Q: The target is bacterial phosphoribosylglycinamide formyltransferase: MPSDFNVAVLISGRGSNLEKLINCAEDYTVKAVFSNKVNAPGLEHARKAGISSLGFNRRDYKSLKDFKAAIFDAVRKSRPDLVALAGFMLIVDPEFVEEFYGRLVNIHPSLLPAYPGLDTHRRALEAGERFHGCTVHFVDAGVDTGPIIAQARCPVLPGDTADTLARRVLNLEHKLYPWVVNSIARGNIWLQNNAVEYTPGAVGEARARNFILNLSRKED

The starting design is a 63-residue minibinder: MTPEERAKEEVRQARAAVAAEATPEFLRRLRFAYEEVIIHSDDPDVMDDSWEGLQAAKNQYMQ

The predicted pose of the binder on its target:
Amino acid sequence: MPSDFNVAVLISGRGSNLEKLINCAEDYTVKAVFSNKVNAPGLEHARKAGISSLGFNRRDYKSLKDFKAAIFDAVRKSRPDLVALAGFMLIVDPEFVEEFYGRLVNIHPSLLPAYPGLDTHRRALEAGERFHGCTVHFVDAGVDTGPIIAQARCPVLPGDTADTLARRVLNLEHKLYPWVVNSIARGNIWLQNNAVEYTPGAVGEARARNFILNLSRKED
Amino acid sequence: MTPEERAKEEVRQARAAVAAEATPEFLRRLRFAYEEVIIHSDDPDVMDDSWEGLQAAKNQYMQ
């Protein structure tokens, strides 16, 4: 059943997580897709699904500041209930982060707080990790530091390369990200007082799917 | 000079400025230069390296 909960997605590249967010939508609608690259391959997923998409051309703008402002203003004009970053590689403007606090999410290919930043699969392999995974979190002003919503974990197997481990993690991302966005759209996950809150239903679903929730203690 | 080549040269110059004196102004210059490389490059390795540099420059002084 279509939902009145609208999601805007930002991408910079191939958009495999965008494809899954579109195809696995149950309680939300991907309303619009935006990119900092005119011909980002992932924009094709939106076109095929009949979803509004805009790629922004840097040369149409006098400055990086104006370029980024145009992107985020377009996102605002789409009036989303949630903004999902799916391989978006520019720093989100601080005003937008503040405005969308609790309504802006990202997925990161590590079990945060481990391995913030890039090249997480090689770093996990070199460290001899037995487990690796991905994290969906609310976005704050830091890099990969916002409140953790949920994680999915997989083993690091003997003989793994960065590529085989990356593919295993990507399969986790494709399950975790749509589940988180659907759960937010249902009102089963939200941010309150800088803590992520869950309904008992979300906790039960996460357990059944082997997702790890951020059930840390709440501030009084 | 292509826009990507121009952006990479600005990274080199901004890095030199930060190495001489890591002011908030020079760190903002460096951050913007890395974002321009990311915008103009189609090479995933260049994009990934630039993103790593961007995060380091951001984390040195909070915005």

Where do they meet?

A: The binder's second helix lies against target Lys37, Arg58, Leu64, Phe67, Lys68 and Leu90. Its third helix meets target loops carrying Met89, Ile91, Leu118 and Ala141 to Val143. Structures and binding changes here are computed, not measured, with each outcome reflecting how a model rates the interface.

Q: What does p.Phe32Asp do?

A: Binder Phe32, in the second helix, rests against target Leu64. The mutant comes out far ahead in the prediction and becomes the incumbent, the design that later mutations build on and are compared with. Asp32 still touches Leu64, while binder Glu52 replaces Asp48 against target Leu118. These contacts do not explain so large a gain.

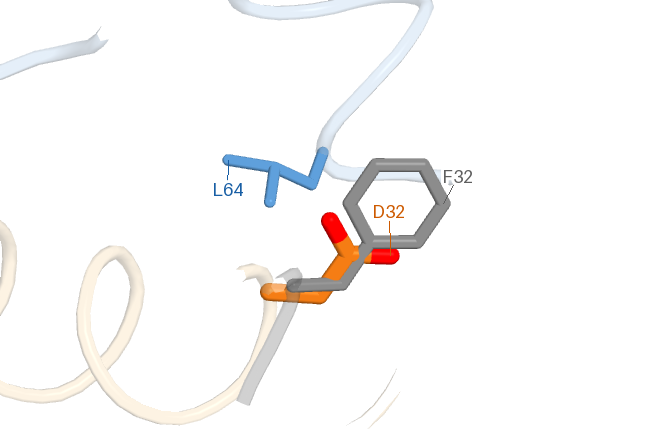
Binder p.Phe32Asp beside target Leu64, with the old side chain gray, the new one orange and the target blue. The close-ups each come from a single predicted structure, whose polar contacts are dashed; the discussion ignores those that don't recur across predictions.

Q: And p.Phe26Asn/p.Trp51His/p.Asn59Arg?

A: Binder Phe26, in the second helix, has no consistent target contact. In the third, Trp51 touches target Met89, Leu90 and Leu118, and Asn59 touches target Val143. This is a far better predicted binder, and all three mutations carry forward. His51 keeps Met89 and Leu118, Arg59 keeps Val143, and Asn26 stays uninvolved. Binder Ile38 now meets Leu90. A smaller ring at 51 may let the helices settle better, but no single mutation can take the credit.

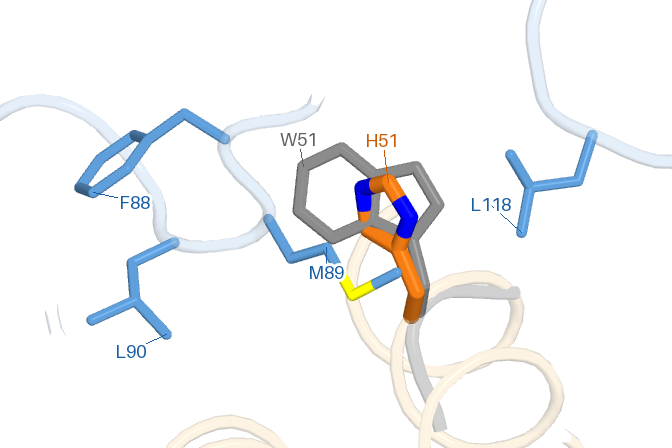
Binder p.Trp51His among target Phe88, Met89, Leu90 and Leu118.

Q: How does p.Asp48Leu fare?

A: Binder Asp48, in the third helix, only grazes target Met89 and Leu118. The prediction is essentially unchanged, so the incumbent stays. Leu48 merely brushes Leu118, probably too peripheral for added hydrophobicity to pay.

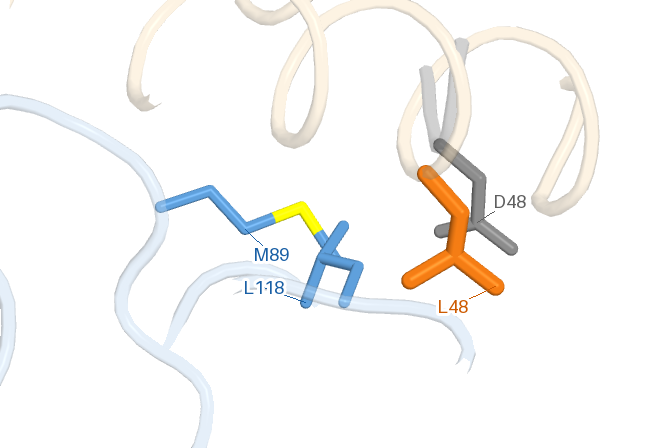
Binder p.Asp48Leu near target Met89 and Leu118.

Q: What about p.Met62Leu?

A: Binder Met62, near the end of the third helix, lies against target Ala141 and Gly142. The mutant comes out level in the prediction and is not kept. Leu62 touches only Gly142, suggesting that this Ala141 contact matters little.

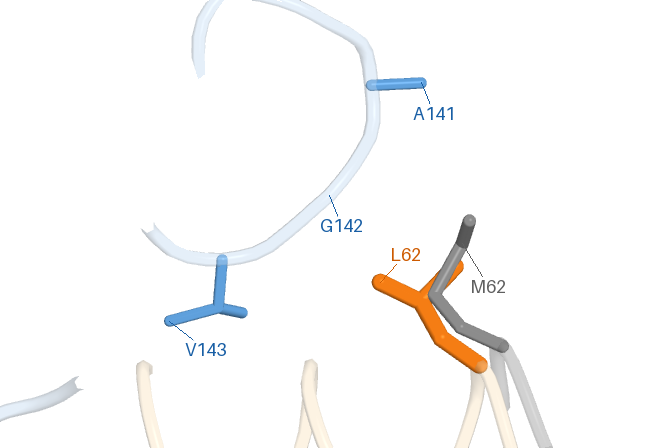
Binder p.Met62Leu beside target Ala141, Gly142 and Val143.

Q: What happens with p.Ile39Leu?

A: Binder Ile39, in the second helix, nestles against target Arg58, Phe67 and Leu90, with a backbone hydrogen bond to target Lys37. The mutant falls far behind in the prediction. Leu39 keeps those packing partners and adds target Asn36, but the hydrogen bond disappears. Binder Glu36 and Ile38 also lose target Leu64 and Leu90, respectively. The side chains are equal in size, so shape is the likely cause: moving the branch outward may displace the helix end.

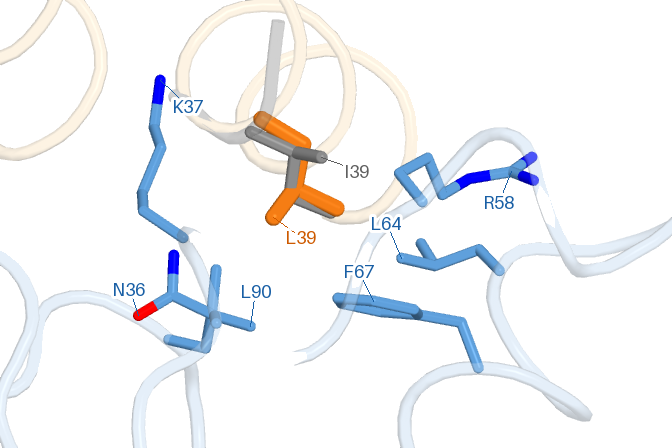
Binder p.Ile39Leu among target Asn36, Lys37, Arg58, Phe67 and Leu90.

Q: And p.Lys58Arg?

A: Binder Lys58, in the third helix, lies along target Ile91 and Val143 and hydrogen-bonds to the backbone of target Ala141 and Gly142. Predicted binding is about the same, and lysine stays. Arginine keeps the packing without those bonds. Binder Glu35 gains packing against Ile91 while Met62 loses Ala141, so gains and losses may cancel.

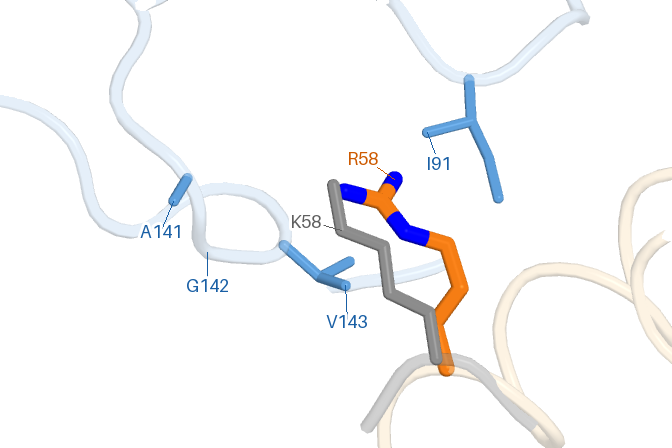
Binder p.Lys58Arg with target Ile91, Ala141, Gly142 and Val143.

Q: What comes of p.Asp32Tyr/p.Ile39Tyr/p.Asp42Ser?

A: Binder Asp32 touches target Leu64, Ile39 sits among target Arg58, Phe67 and Leu90, and the loop residue Asp42 skims target Lys37 and Asn39. The mutant is a far poorer predicted binder. It cannot be placed reliably, so its contacts are unknown. Tyrosine may crowd the space around position 39, though the mutations' effects cannot be separated.

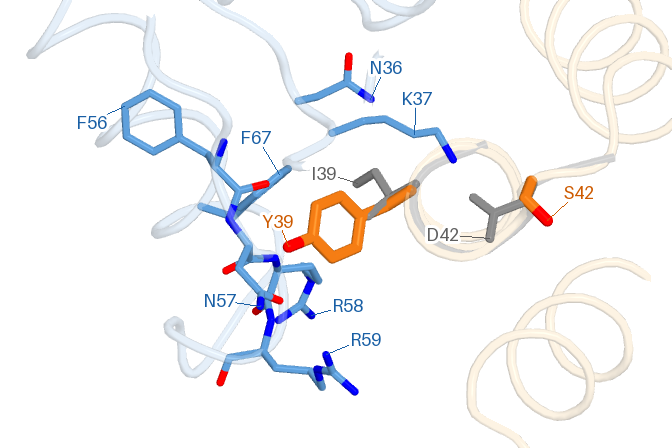
Binder p.Ile39Tyr/p.Asp42Ser overlaid on the incumbent's pose, near target Asn36, Lys37, Arg58 and Phe67.

Q: How about p.His51Phe?

A: Binder His51 contacts target Met89 and Leu118. The prediction hardly moves, and histidine remains. Phe51 has the same partners, so this nonpolar patch apparently accepts either ring.

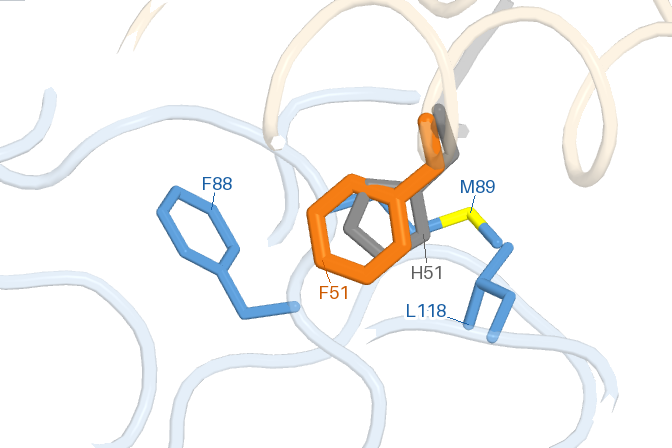
Binder p.His51Phe beside target Phe88, Met89 and Leu118.

Q: What does p.Arg31Met do?

A: Binder Arg31, in the second helix, makes glancing contact with target Ile91. The mutant comes out ahead in the prediction and becomes the incumbent. Met31 touches Ile91 just as lightly, so contacts do not explain the gain. An uncharged side chain may suit that hydrophobic neighbor better.

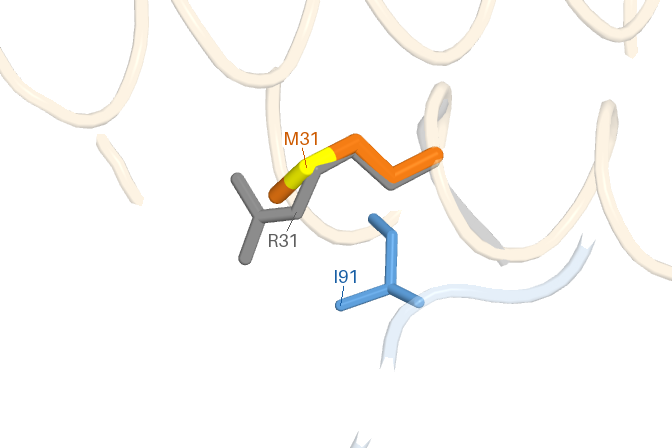
Binder p.Arg31Met near target Ile91.

Q: And p.Ile39Phe?

A: Binder Ile39 has its backbone bond to target Lys37 and its packing against target Arg58, Phe67 and Leu90. The prediction puts this mutant far behind. Phe39 gives up Lys37 and Leu90 and reaches target Ser63 and Leu64. Binder Asp32 loses Leu64, and the salt bridge to target Arg58 passes from binder Glu36 to Asp42. The bulky ring seems to force its neighbors to rearrange.

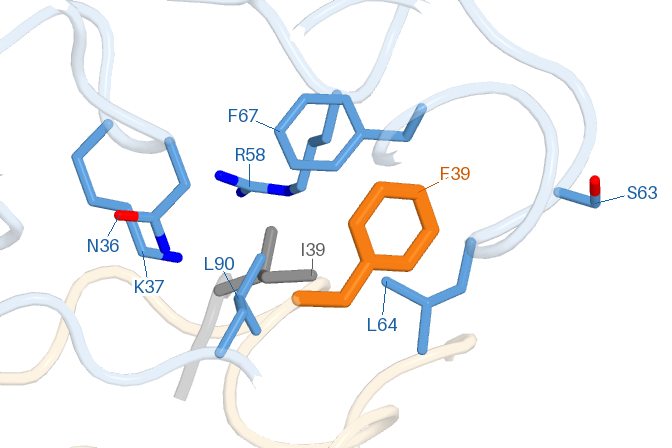
Binder p.Ile39Phe among target Lys37, Arg58, Ser63, Leu64, Phe67 and Leu90.

Q: What about p.Glu36Tyr/p.Ile39Asn/p.His51Leu?

A: Binder Glu36 pairs with target Arg58 and touches Leu64, Ile39 occupies its site by target Phe67, and His51 meets target Met89 and Leu118. The result is a much poorer predicted binder, with no dependable placement. Losing both a charge pair and hydrophobic packing could be responsible, but no mutation is isolated.

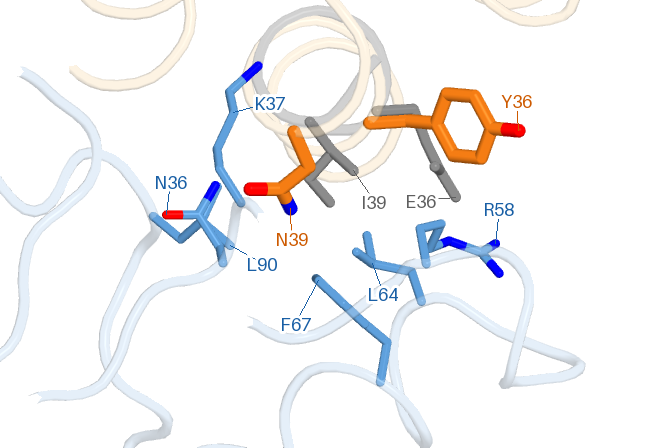
Binder p.Glu36Tyr/p.Ile39Asn superimposed on the incumbent's pose, near target Lys37, Arg58, Leu64, Phe67 and Leu90.

Q: How does p.Asp42Thr compare?

A: Binder Asp42 just reaches target Lys37 from the loop. The two designs are about even in the prediction, so aspartate stays. Thr42 makes no lasting contact, and there is probably little here to lose.

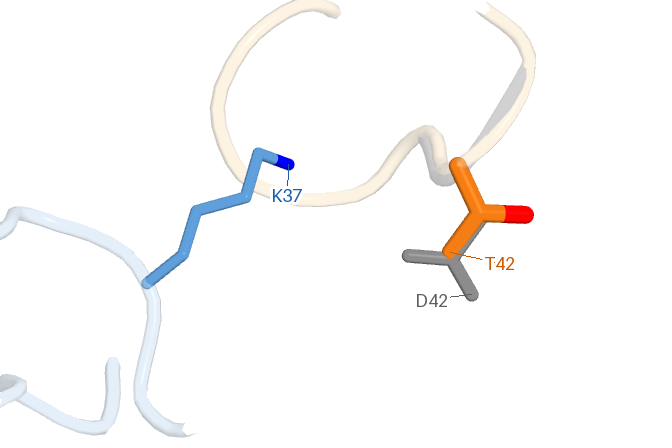
Binder p.Asp42Thr near target Lys37.

Q: And p.Lys58Ile?

A: In this incumbent, binder Lys58 touches target Ile91 and Val143 and hydrogen-bonds to the backbone of target Ala141. The mutant comes out behind in the prediction, although binder Met31 gains contact with Ile91. Ile58 keeps the packing but cannot make the bond. Arginine also loses that bond without penalty, so length or positive charge may matter more.

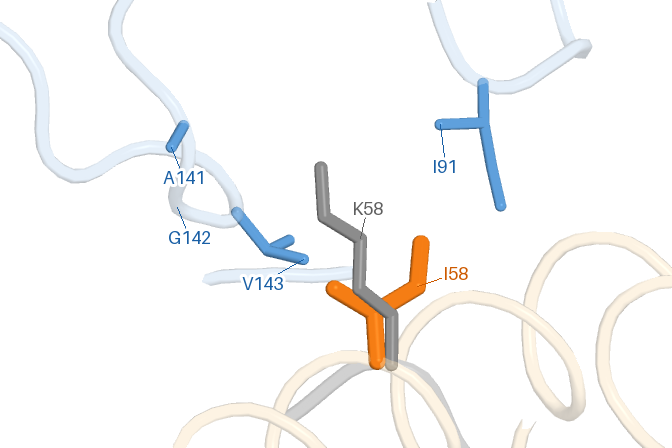
Binder p.Lys58Ile with target Ile91, Ala141, Gly142 and Val143.

Q: What happens with p.Glu35Leu/p.Ile39Lys/p.Arg59Phe?

A: Binder Glu35 lies against target Leu64, Lys68 and Leu90, forming a salt bridge with Lys68 and a hydrogen bond to the backbone of target Ile91. Binder Ile39 sits by target Arg58, Phe67 and Leu90, and binder Arg59 touches target Val143. The mutant lands far behind in the prediction, and its position on the target is uncertain. Leucine cannot make glutamate's polar bonds, and lysine would bring positive charge near target Arg58. Either could contribute, as could the change at 59.

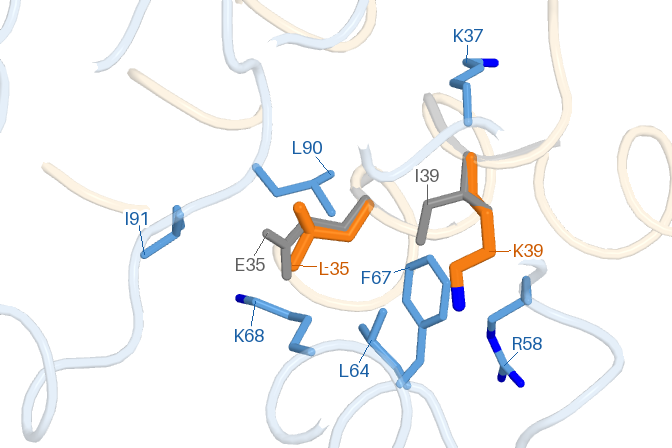
Binder p.Glu35Leu/p.Ile39Lys overlaid on the incumbent's pose, near target Arg58, Phe67, Lys68, Leu90 and Ile91.

Q: What does p.Gln55Asn do?

A: Binder Gln55, in the third helix, leans on target Val143. Predicted binding is much the same, and the incumbent stands. Asn55 still reaches Val143, so the shorter amide seems sufficient.

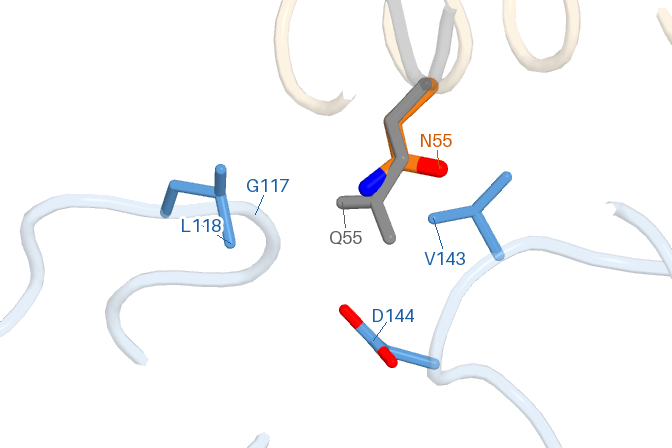
Binder p.Gln55Asn near target Gly117, Leu118, Val143 and Asp144.

Q: Which design leads overall?

A: The incumbent, carrying p.Phe26Asn/p.Arg31Met/p.Phe32Asp/p.Trp51His/p.Asn59Arg, is a far better predicted binder than the start, with a confidently modelled interface. Its sequence is: MTPEERAKEEVRQARAAVAAEATPENLRRLMDAYEEVIIHSDDPDVMDDSHEGLQAAKRQYMQ

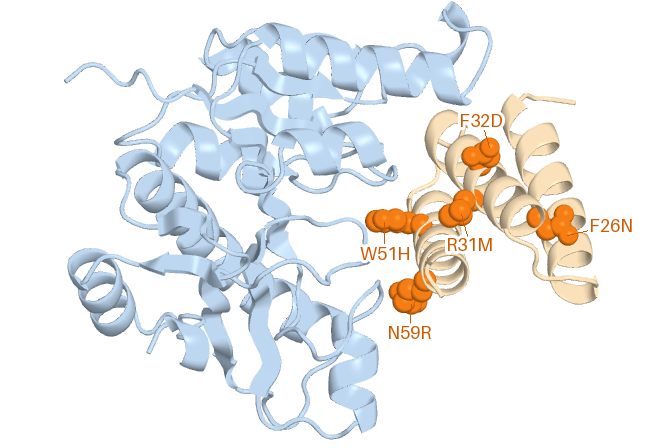
The final complex, with the target pale blue, the binder pale orange and side chains that differ from the start as orange spheres.

Q: What does this target want from a binder?

A: The predictions favor isoleucine at binder position 39, fitted against target Arg58, Phe67 and Leu90, with backbone bonds from that stretch to target Lys37. Leucine or phenylalanine alone costs heavily there, and combinations containing tyrosine, asparagine or lysine also fall far behind. The leading design keeps binder Glu35 and Glu36 paired with target Lys68 and Arg58, though neither is mutated alone. Nearby, aspartate is favored over phenylalanine at 32, and methionine over arginine at 31.

On the binder's third helix, the predictions favor a long, positive side chain at 58 over isoleucine, beside target Ile91 and Val143. Histidine or phenylalanine serves at 51, against target Met89 and Leu118, while the gain from binder Asn26, His51 and Arg59 belongs to them as a group. Binder positions 42, 48, 55 and 62 tolerate the single mutations tried but gain nothing from them.